The site on the bacterial UPF0311 protein SAMN05518683_1167 poses a problem of mixed chemistry: its strands, rich in glycine and threonine, offer few large nonpolar side chains, and charged groups lie among them. A 70-residue minibinder must cover this surface with two helices while accommodating its polar groups. All structures and effects described here are model predictions, untested by experiment.

Target sequence: MSIETKHVFDLTIYVDSPIEVGPVSAGERRIINITGGTFEGKNMRGVILPGGADYQVIRRDGVTEVVAHYSLQTTDGTPIYIVNRGYRYGPEEIINKLKQGEPVPDNSYYFKTMPTFEVSDERYAFLNRNLFVGIGTREPDCVKLKVFQVL

Starting binder: SKMTDAQLERRISQVEGLVRRVRRKQRARAAAGAGGGPLARRAEADLERQNSLVQDLLAELRAQQRRNQQ

Each variant is made from the best design so far, initially the starting binder, and compared with it. Mutated residues always belong to the binder.

The first variant has lysine in place of Arg49, methionine in place of Val54 and serine in place of Leu61. The originals respectively form a salt bridge with target Glu40, rest on Val47 and graze Gln73. This binder is expected to bind about as avidly as the starting one, which is retained. In a shifted pose, the salt bridge lapses, the methionine meets target Thr38, and the serine finds no steady partner.

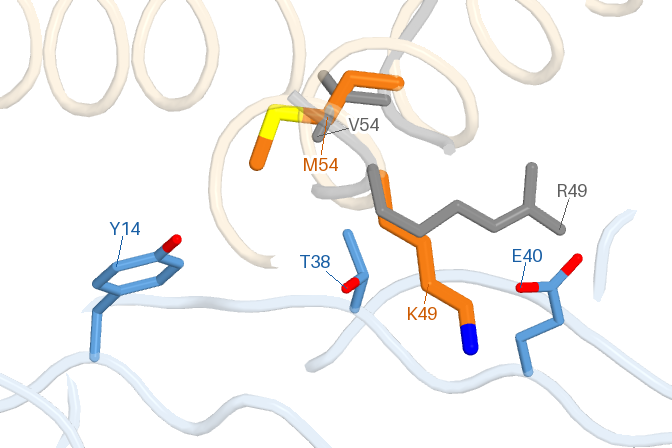
Methionine in place of Val54 and lysine in place of Arg49 near target Tyr14, Thr38 and Glu40, with the old binder overlaid on the new pose (old side chains gray, new orange, target blue). In every panel, a dashed line is a polar contact in that particular model; some don't hold up in repeat predictions, and the text doesn't count them.

Next come tryptophan in place of Gln14, leucine in place of Arg21 and histidine in place of Gln50. Gln14 lies against target Pro50, while Arg21 and Gln50 hydrogen-bond to target Thr35 and Tyr14, respectively. After these mutations, the binder is predicted to bind far more loosely. No reliable pose emerges, so lost hydrogen bonds are only a possible cause.

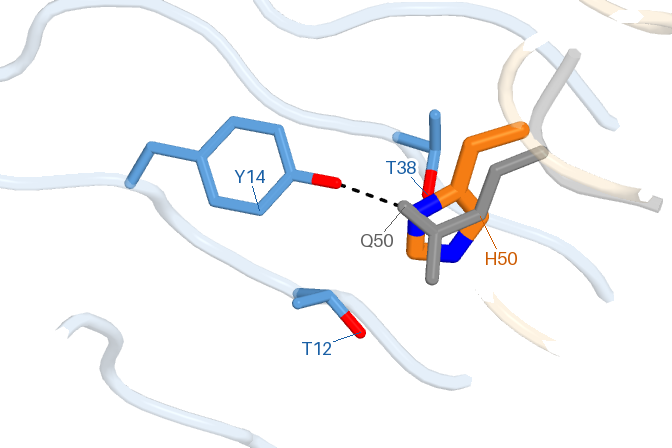
Histidine in place of Gln50, with target Thr12, Tyr14 and Thr38.

Another variant combines tyrosine in place of Arg11, leucine in place of Val22 and isoleucine in place of Leu61. Arg11 touches target Leu49 and hydrogen-bonds to Gln73, Val22 touches target Tyr14, and Leu61 skims Gln73. The predicted interaction is essentially undisturbed, and the mutations are not kept. The tyrosine hydrogen-bonds to the target backbone at Gln73 and Thr74, and the isoleucine reaches Thr75, but the shifted pose loses the Glu40 salt bridge, perhaps cancelling these gains.

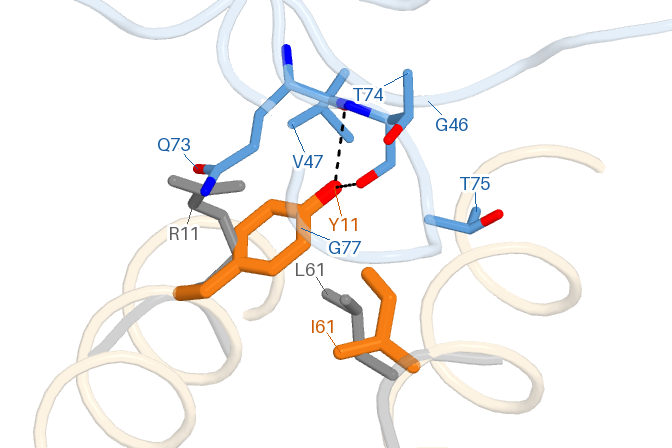
Tyrosine in place of Arg11 and isoleucine in place of Leu61 near target Val47, Gln73 and Thr75, with the old binder overlaid on the new pose.

Histidine in place of Arg21 alters a first-helix residue that lies on target Tyr14 and hydrogen-bonds to Thr35. This binder is expected to bind less avidly than the best design so far. The histidine still touches Tyr14, but the hydrogen bond disappears and the pose moves, suggesting that arginine's reach matters.

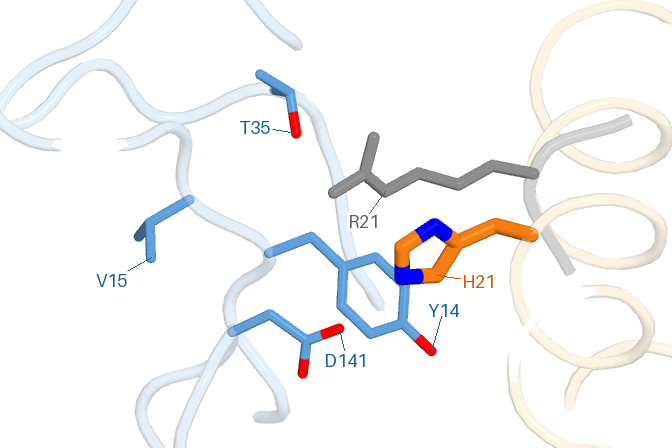
Histidine in place of Arg21, with target Tyr14, Thr35 and Asp141.

Methionine in place of Leu57 changes a second-helix residue covering target Val47, Gln73 and Thr75. The binder is predicted to bind as before, and leucine stays. Methionine keeps these partners and adds target Thr74, but contacts lost elsewhere, including the Glu40 salt bridge, may offset that.

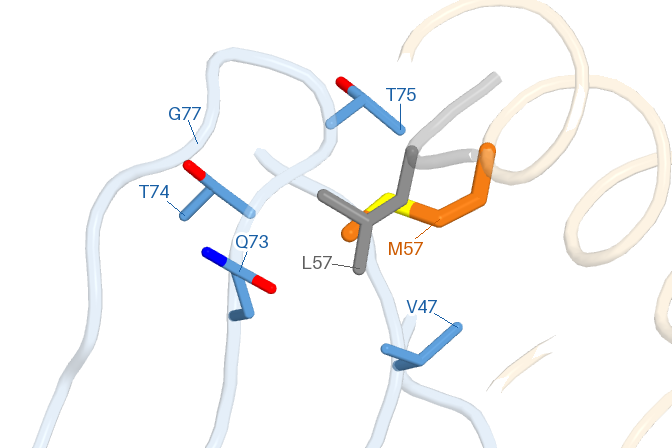
Methionine in place of Leu57, with target Val47, Gln73, Thr74 and Thr75.

With isoleucine in place of Leu18, the mutation falls on a side chain resting against target Gly36 and Val47. The modelled interaction is undermined. Both contacts persist, but binder Val54, Asp56 and Leu57 each lose a partner, so the cost may be indirect.

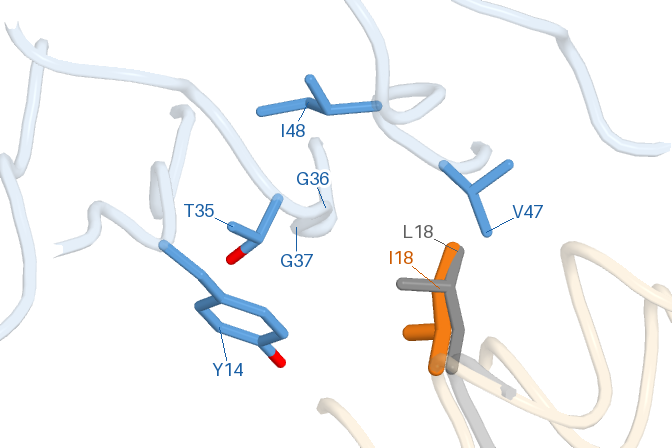
Isoleucine in place of Leu18, with target Gly36 and Val47.

Methionine in place of Leu61 modifies a position that only brushes target Gln73. This binder is expected to bind about as avidly as the best design so far, which stands. The pose shifts and methionine merely grazes target Val47, apparently adding little.

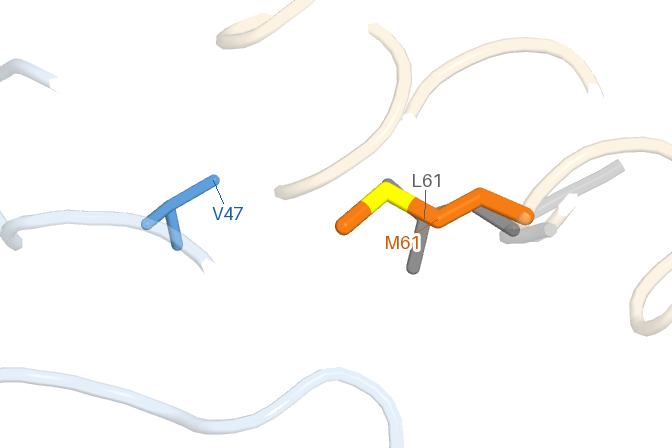
Methionine in place of Leu61 near target Val47, with the old binder overlaid on the new pose.

Lysine in place of Arg49, now alone, changes the binder's partner for target Glu40. After this mutation, the binder is predicted to bind more loosely. The salt bridge survives, so the contacts do not explain the loss, which was not apparent in the earlier triple variant.

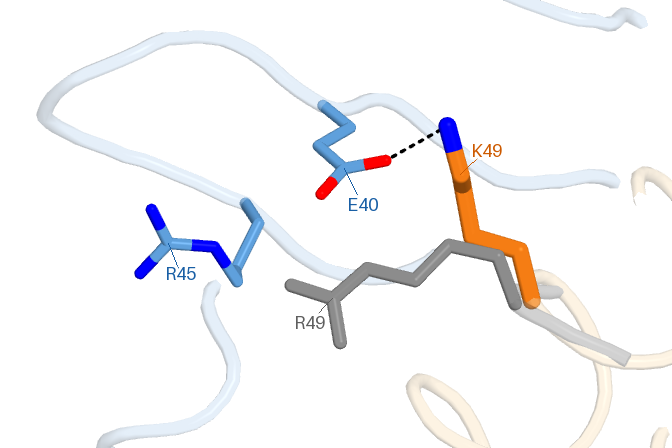
Lysine in place of Arg49, with target Glu40 and Arg45.

Methionine in place of Leu53 alters the second helix where it meets target Thr38 and Arg45. The predicted interaction is undisturbed, and the mutation is set aside. Methionine touches target Thr38, Glu40 and Gly46 but leaves Arg45, and binder Gln50 loses its hydrogen bond, a seemingly even trade.

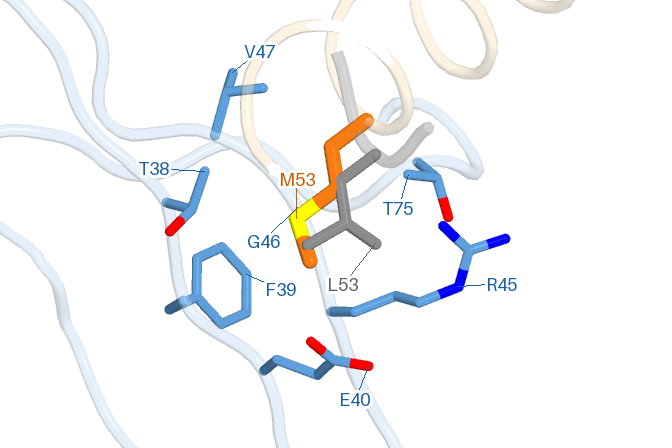
Methionine in place of Leu53, with target Thr38, Glu40, Arg45 and Gly46.

Isoleucine in place of Leu53 revisits the same contact with target Thr38 and Arg45. This binder is expected to bind far more avidly, and it becomes the best design so far. Isoleucine keeps both partners and adds target Glu40 and Gly46. Its branch near the backbone probably fits the shallow surface at the glycine, gaining coverage without the sacrifices seen with methionine.

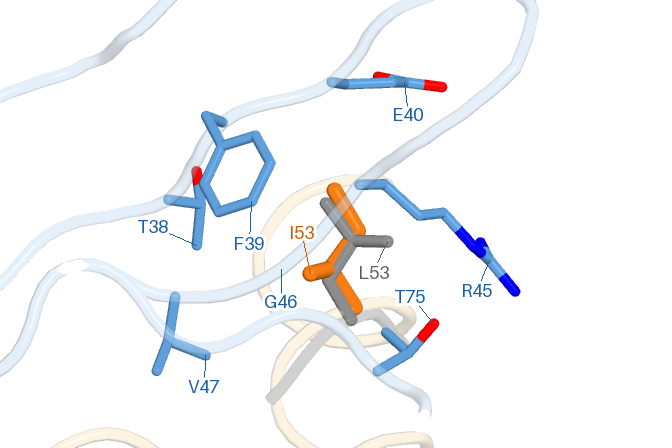
Isoleucine in place of Leu53, with target Thr38, Glu40, Arg45 and Gly46.

On the Ile53 background, glutamate in place of Gln14 adds a charge where the binder touches target Pro50. The binder is predicted to bind as before, and glutamine stays. The contact persists, presumably because the two side chains are so alike in shape.

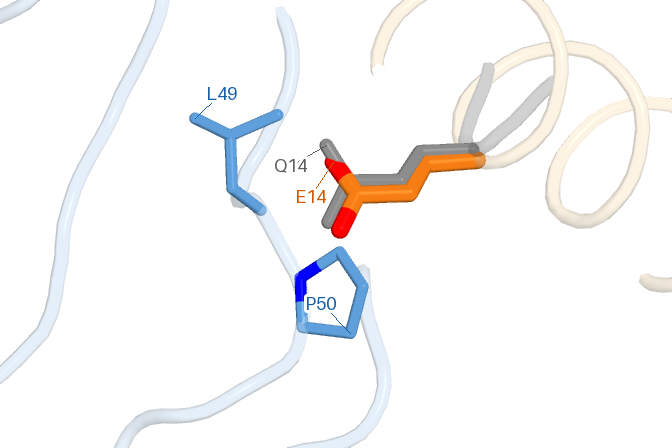
Glutamate in place of Gln14, with target Leu49 and Pro50.

Isoleucine in place of Leu18 returns on this background, where the leucine still contacts target Gly36 and Val47. The computed interaction is undisturbed, and leucine is retained. Isoleucine again holds both partners, and this time the second helix keeps its contacts, so the earlier penalty appears to depend on context.

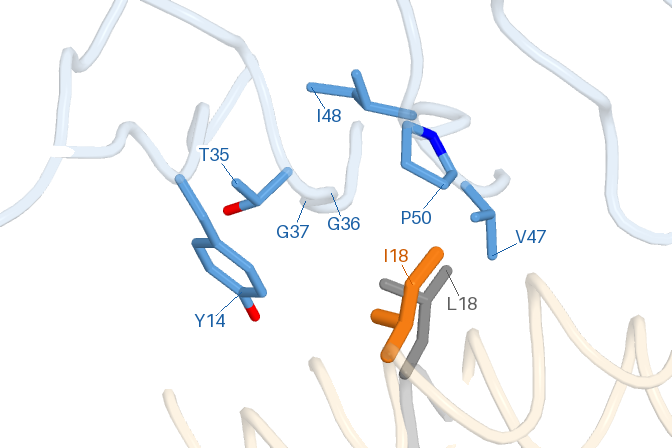
Isoleucine in place of Leu18, with target Gly36, Val47 and Pro50.

The next variant carries tryptophan in place of Arg11, arginine in place of Leu18 and aspartate in place of Val22. The originals respectively contact target Leu49 and Gln73, Gly36 and Val47, and Tyr14. This binder is expected to bind far less avidly than the best design so far. The pose shifts, the tryptophan moves to target Val47, and both new charges lie by target Asp141. Repulsion between the aspartates and loss of the leucine's nonpolar contacts may both contribute.

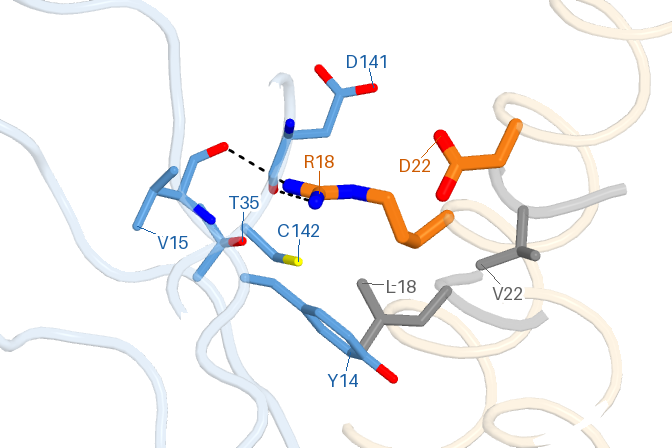
Arginine in place of Leu18 and aspartate in place of Val22 near target Tyr14 and Asp141, with the old binder overlaid on the new pose.

Asparagine in place of Asp46, phenylalanine in place of Leu57 and asparagine in place of Gln64 are introduced together. Asp46 pairs with target Lys144, Leu57 covers Val47, Gln73 and Thr75, and Gln64 skims Asp76 and Gly77. The binder is predicted to bind much more loosely. The salt bridge is gone, and although phenylalanine adds target Thr74, neighbouring binder residues lose contacts. Lost charge and added bulk are both plausible causes.

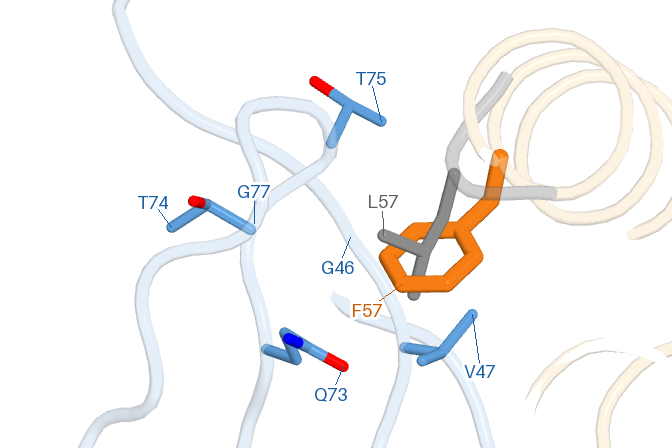
Phenylalanine in place of Leu57, with target Val47, Gln73, Thr74 and Thr75.

A further variant has aspartate in place of Leu18, tyrosine in place of Gln50 and asparagine in place of Leu57. Both leucines touch target Val47, and Gln50 hydrogen-bonds to target Tyr14. Due to these mutations, the predicted interaction is undermined. In a shifted pose, the tyrosine and asparagine hydrogen-bond to the target backbone at Gly37 and Thr75, respectively, but Val47 loses most of its cover from the two leucine positions. Polar groups probably suit that nonpolar spot poorly.

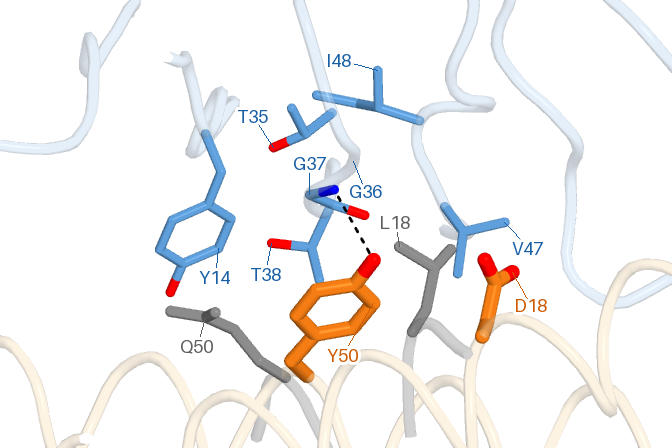
Tyrosine in place of Gln50 and aspartate in place of Leu18, with target Tyr14, Gly37, Thr38 and Val47.

Leucine in place of Val54 enlarges a side chain resting on target Val47. This binder is expected to bind about as avidly as the best design so far, which is kept. The leucine also reaches target Thr38, but binder Leu18 leaves Val47 and Arg21 loses its hydrogen bond, possibly erasing any benefit.

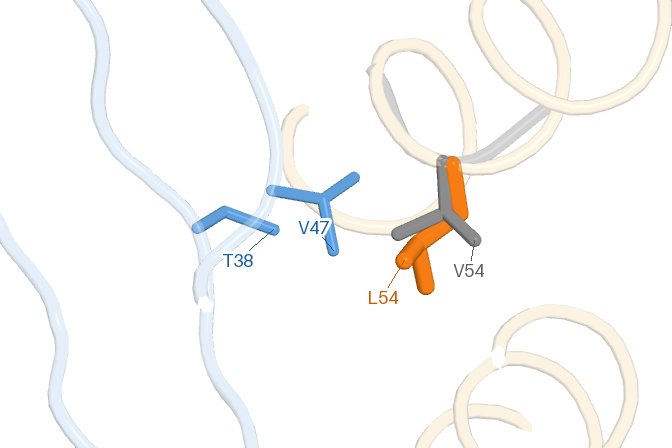
Leucine in place of Val54, with target Thr38 and Val47.

Aspartate in place of Glu48, threonine in place of Val54 and alanine in place of Leu57 come next. Glu48 has no steady target partner, Val54 touches target Val47, and Leu57 spans Val47, Gln73 and Thr75. After these mutations, the binder is predicted to bind tighter, and all three are carried forward. The aspartate stays clear of the target, threonine and alanine both touch Val47, and binder Leu18 trades target Gly36 for Pro50. Less bulk may let the helices settle better, although no mutation can be credited individually.

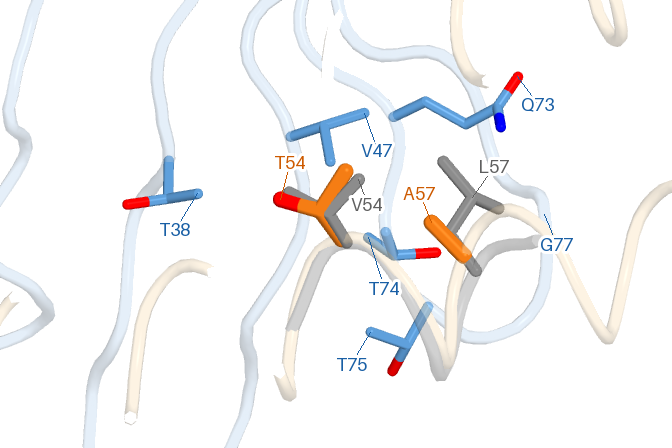
Alanine in place of Leu57 and threonine in place of Val54, with target Val47, Gln73 and Thr75.

In this new design, glutamate in place of Leu61 puts a charge at a position barely reaching target Gln73. The modelled interaction is severely undermined. Glutamate finds no steady partner, the pose shifts, and binder Leu18 leaves target Val47 and Pro50. The leucine may help position the helices despite its slight direct contact.

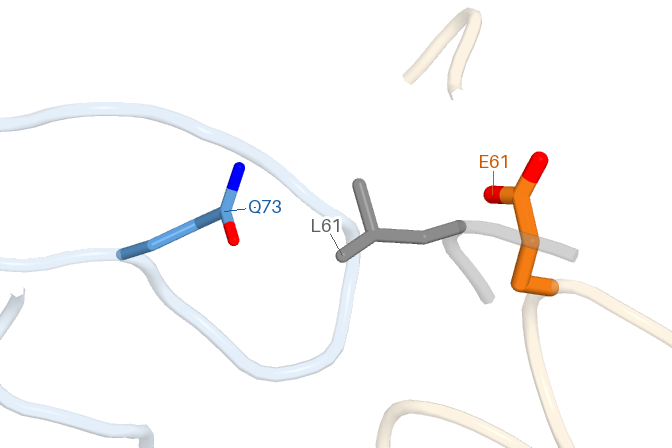
Glutamate in place of Leu61, with target Gln73.

Serine in place of Leu61 shrinks that same side chain beside target Gln73. This binder is expected to bind less avidly than the best design so far. Serine still grazes Gln73, while binder Leu18 moves from target Pro50 to Gly36. A nonpolar residue seems preferable here, though serine's cost was not evident alongside other mutations on the starting binder.

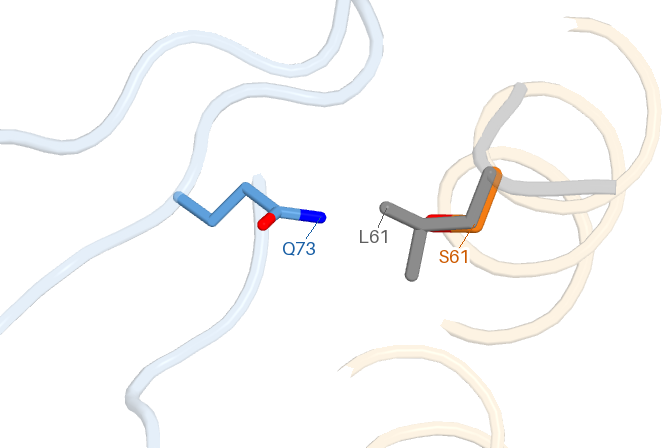
Serine in place of Leu61, with target Gln73.

The best design overall thus carries Asp48, Ile53, Thr54 and Ala57. It has a confidently modelled interface and is predicted to bind far better than the starting binder.

Final binder: SKMTDAQLERRISQVEGLVRRVRRKQRARAAAGAGGGPLARRAEADLDRQNSITQDALAELRAQQRRNQQ

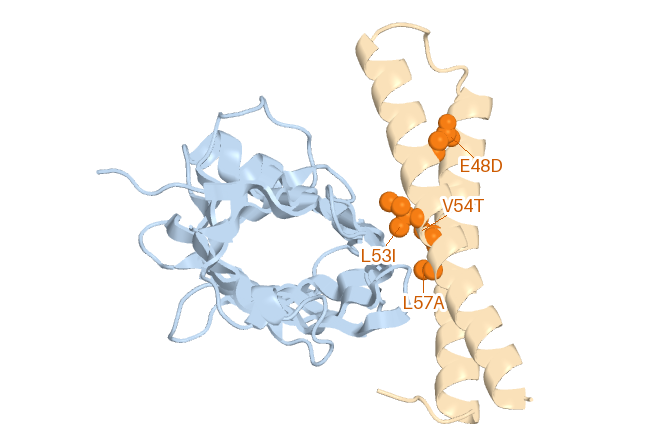
The final complex, with the target pale blue, the binder pale orange and side chains that differ from the start as orange spheres.

For this target, the predictions favor close fit over bulk. The clearest preference is isoleucine at binder position 53, against target Thr38, Glu40, Arg45 and Gly46. Target Val47 is best covered by an aliphatic residue at binder position 18 and compact ones at 54 and 57, although threonine and alanine were assessed only together and with Asp48.

Around this centre, the predictions favor binder Arg21 reaching target Thr35, and Arg49 rather than lysine at target Glu40. The final design also pairs binder Lys25, Asp46 and Asp56 with target Asp141, Lys144 and Arg45, and hydrogen-bonds binder Arg11 and Gln50 to target Gln73 and Tyr14, though these were not tested individually. The predictions argue against serine and especially glutamate at binder position 61 and, less certainly because other mutations accompanied them, against charge at 18, an acid at 22, loss of the acid at 46 and an aromatic ring at 57.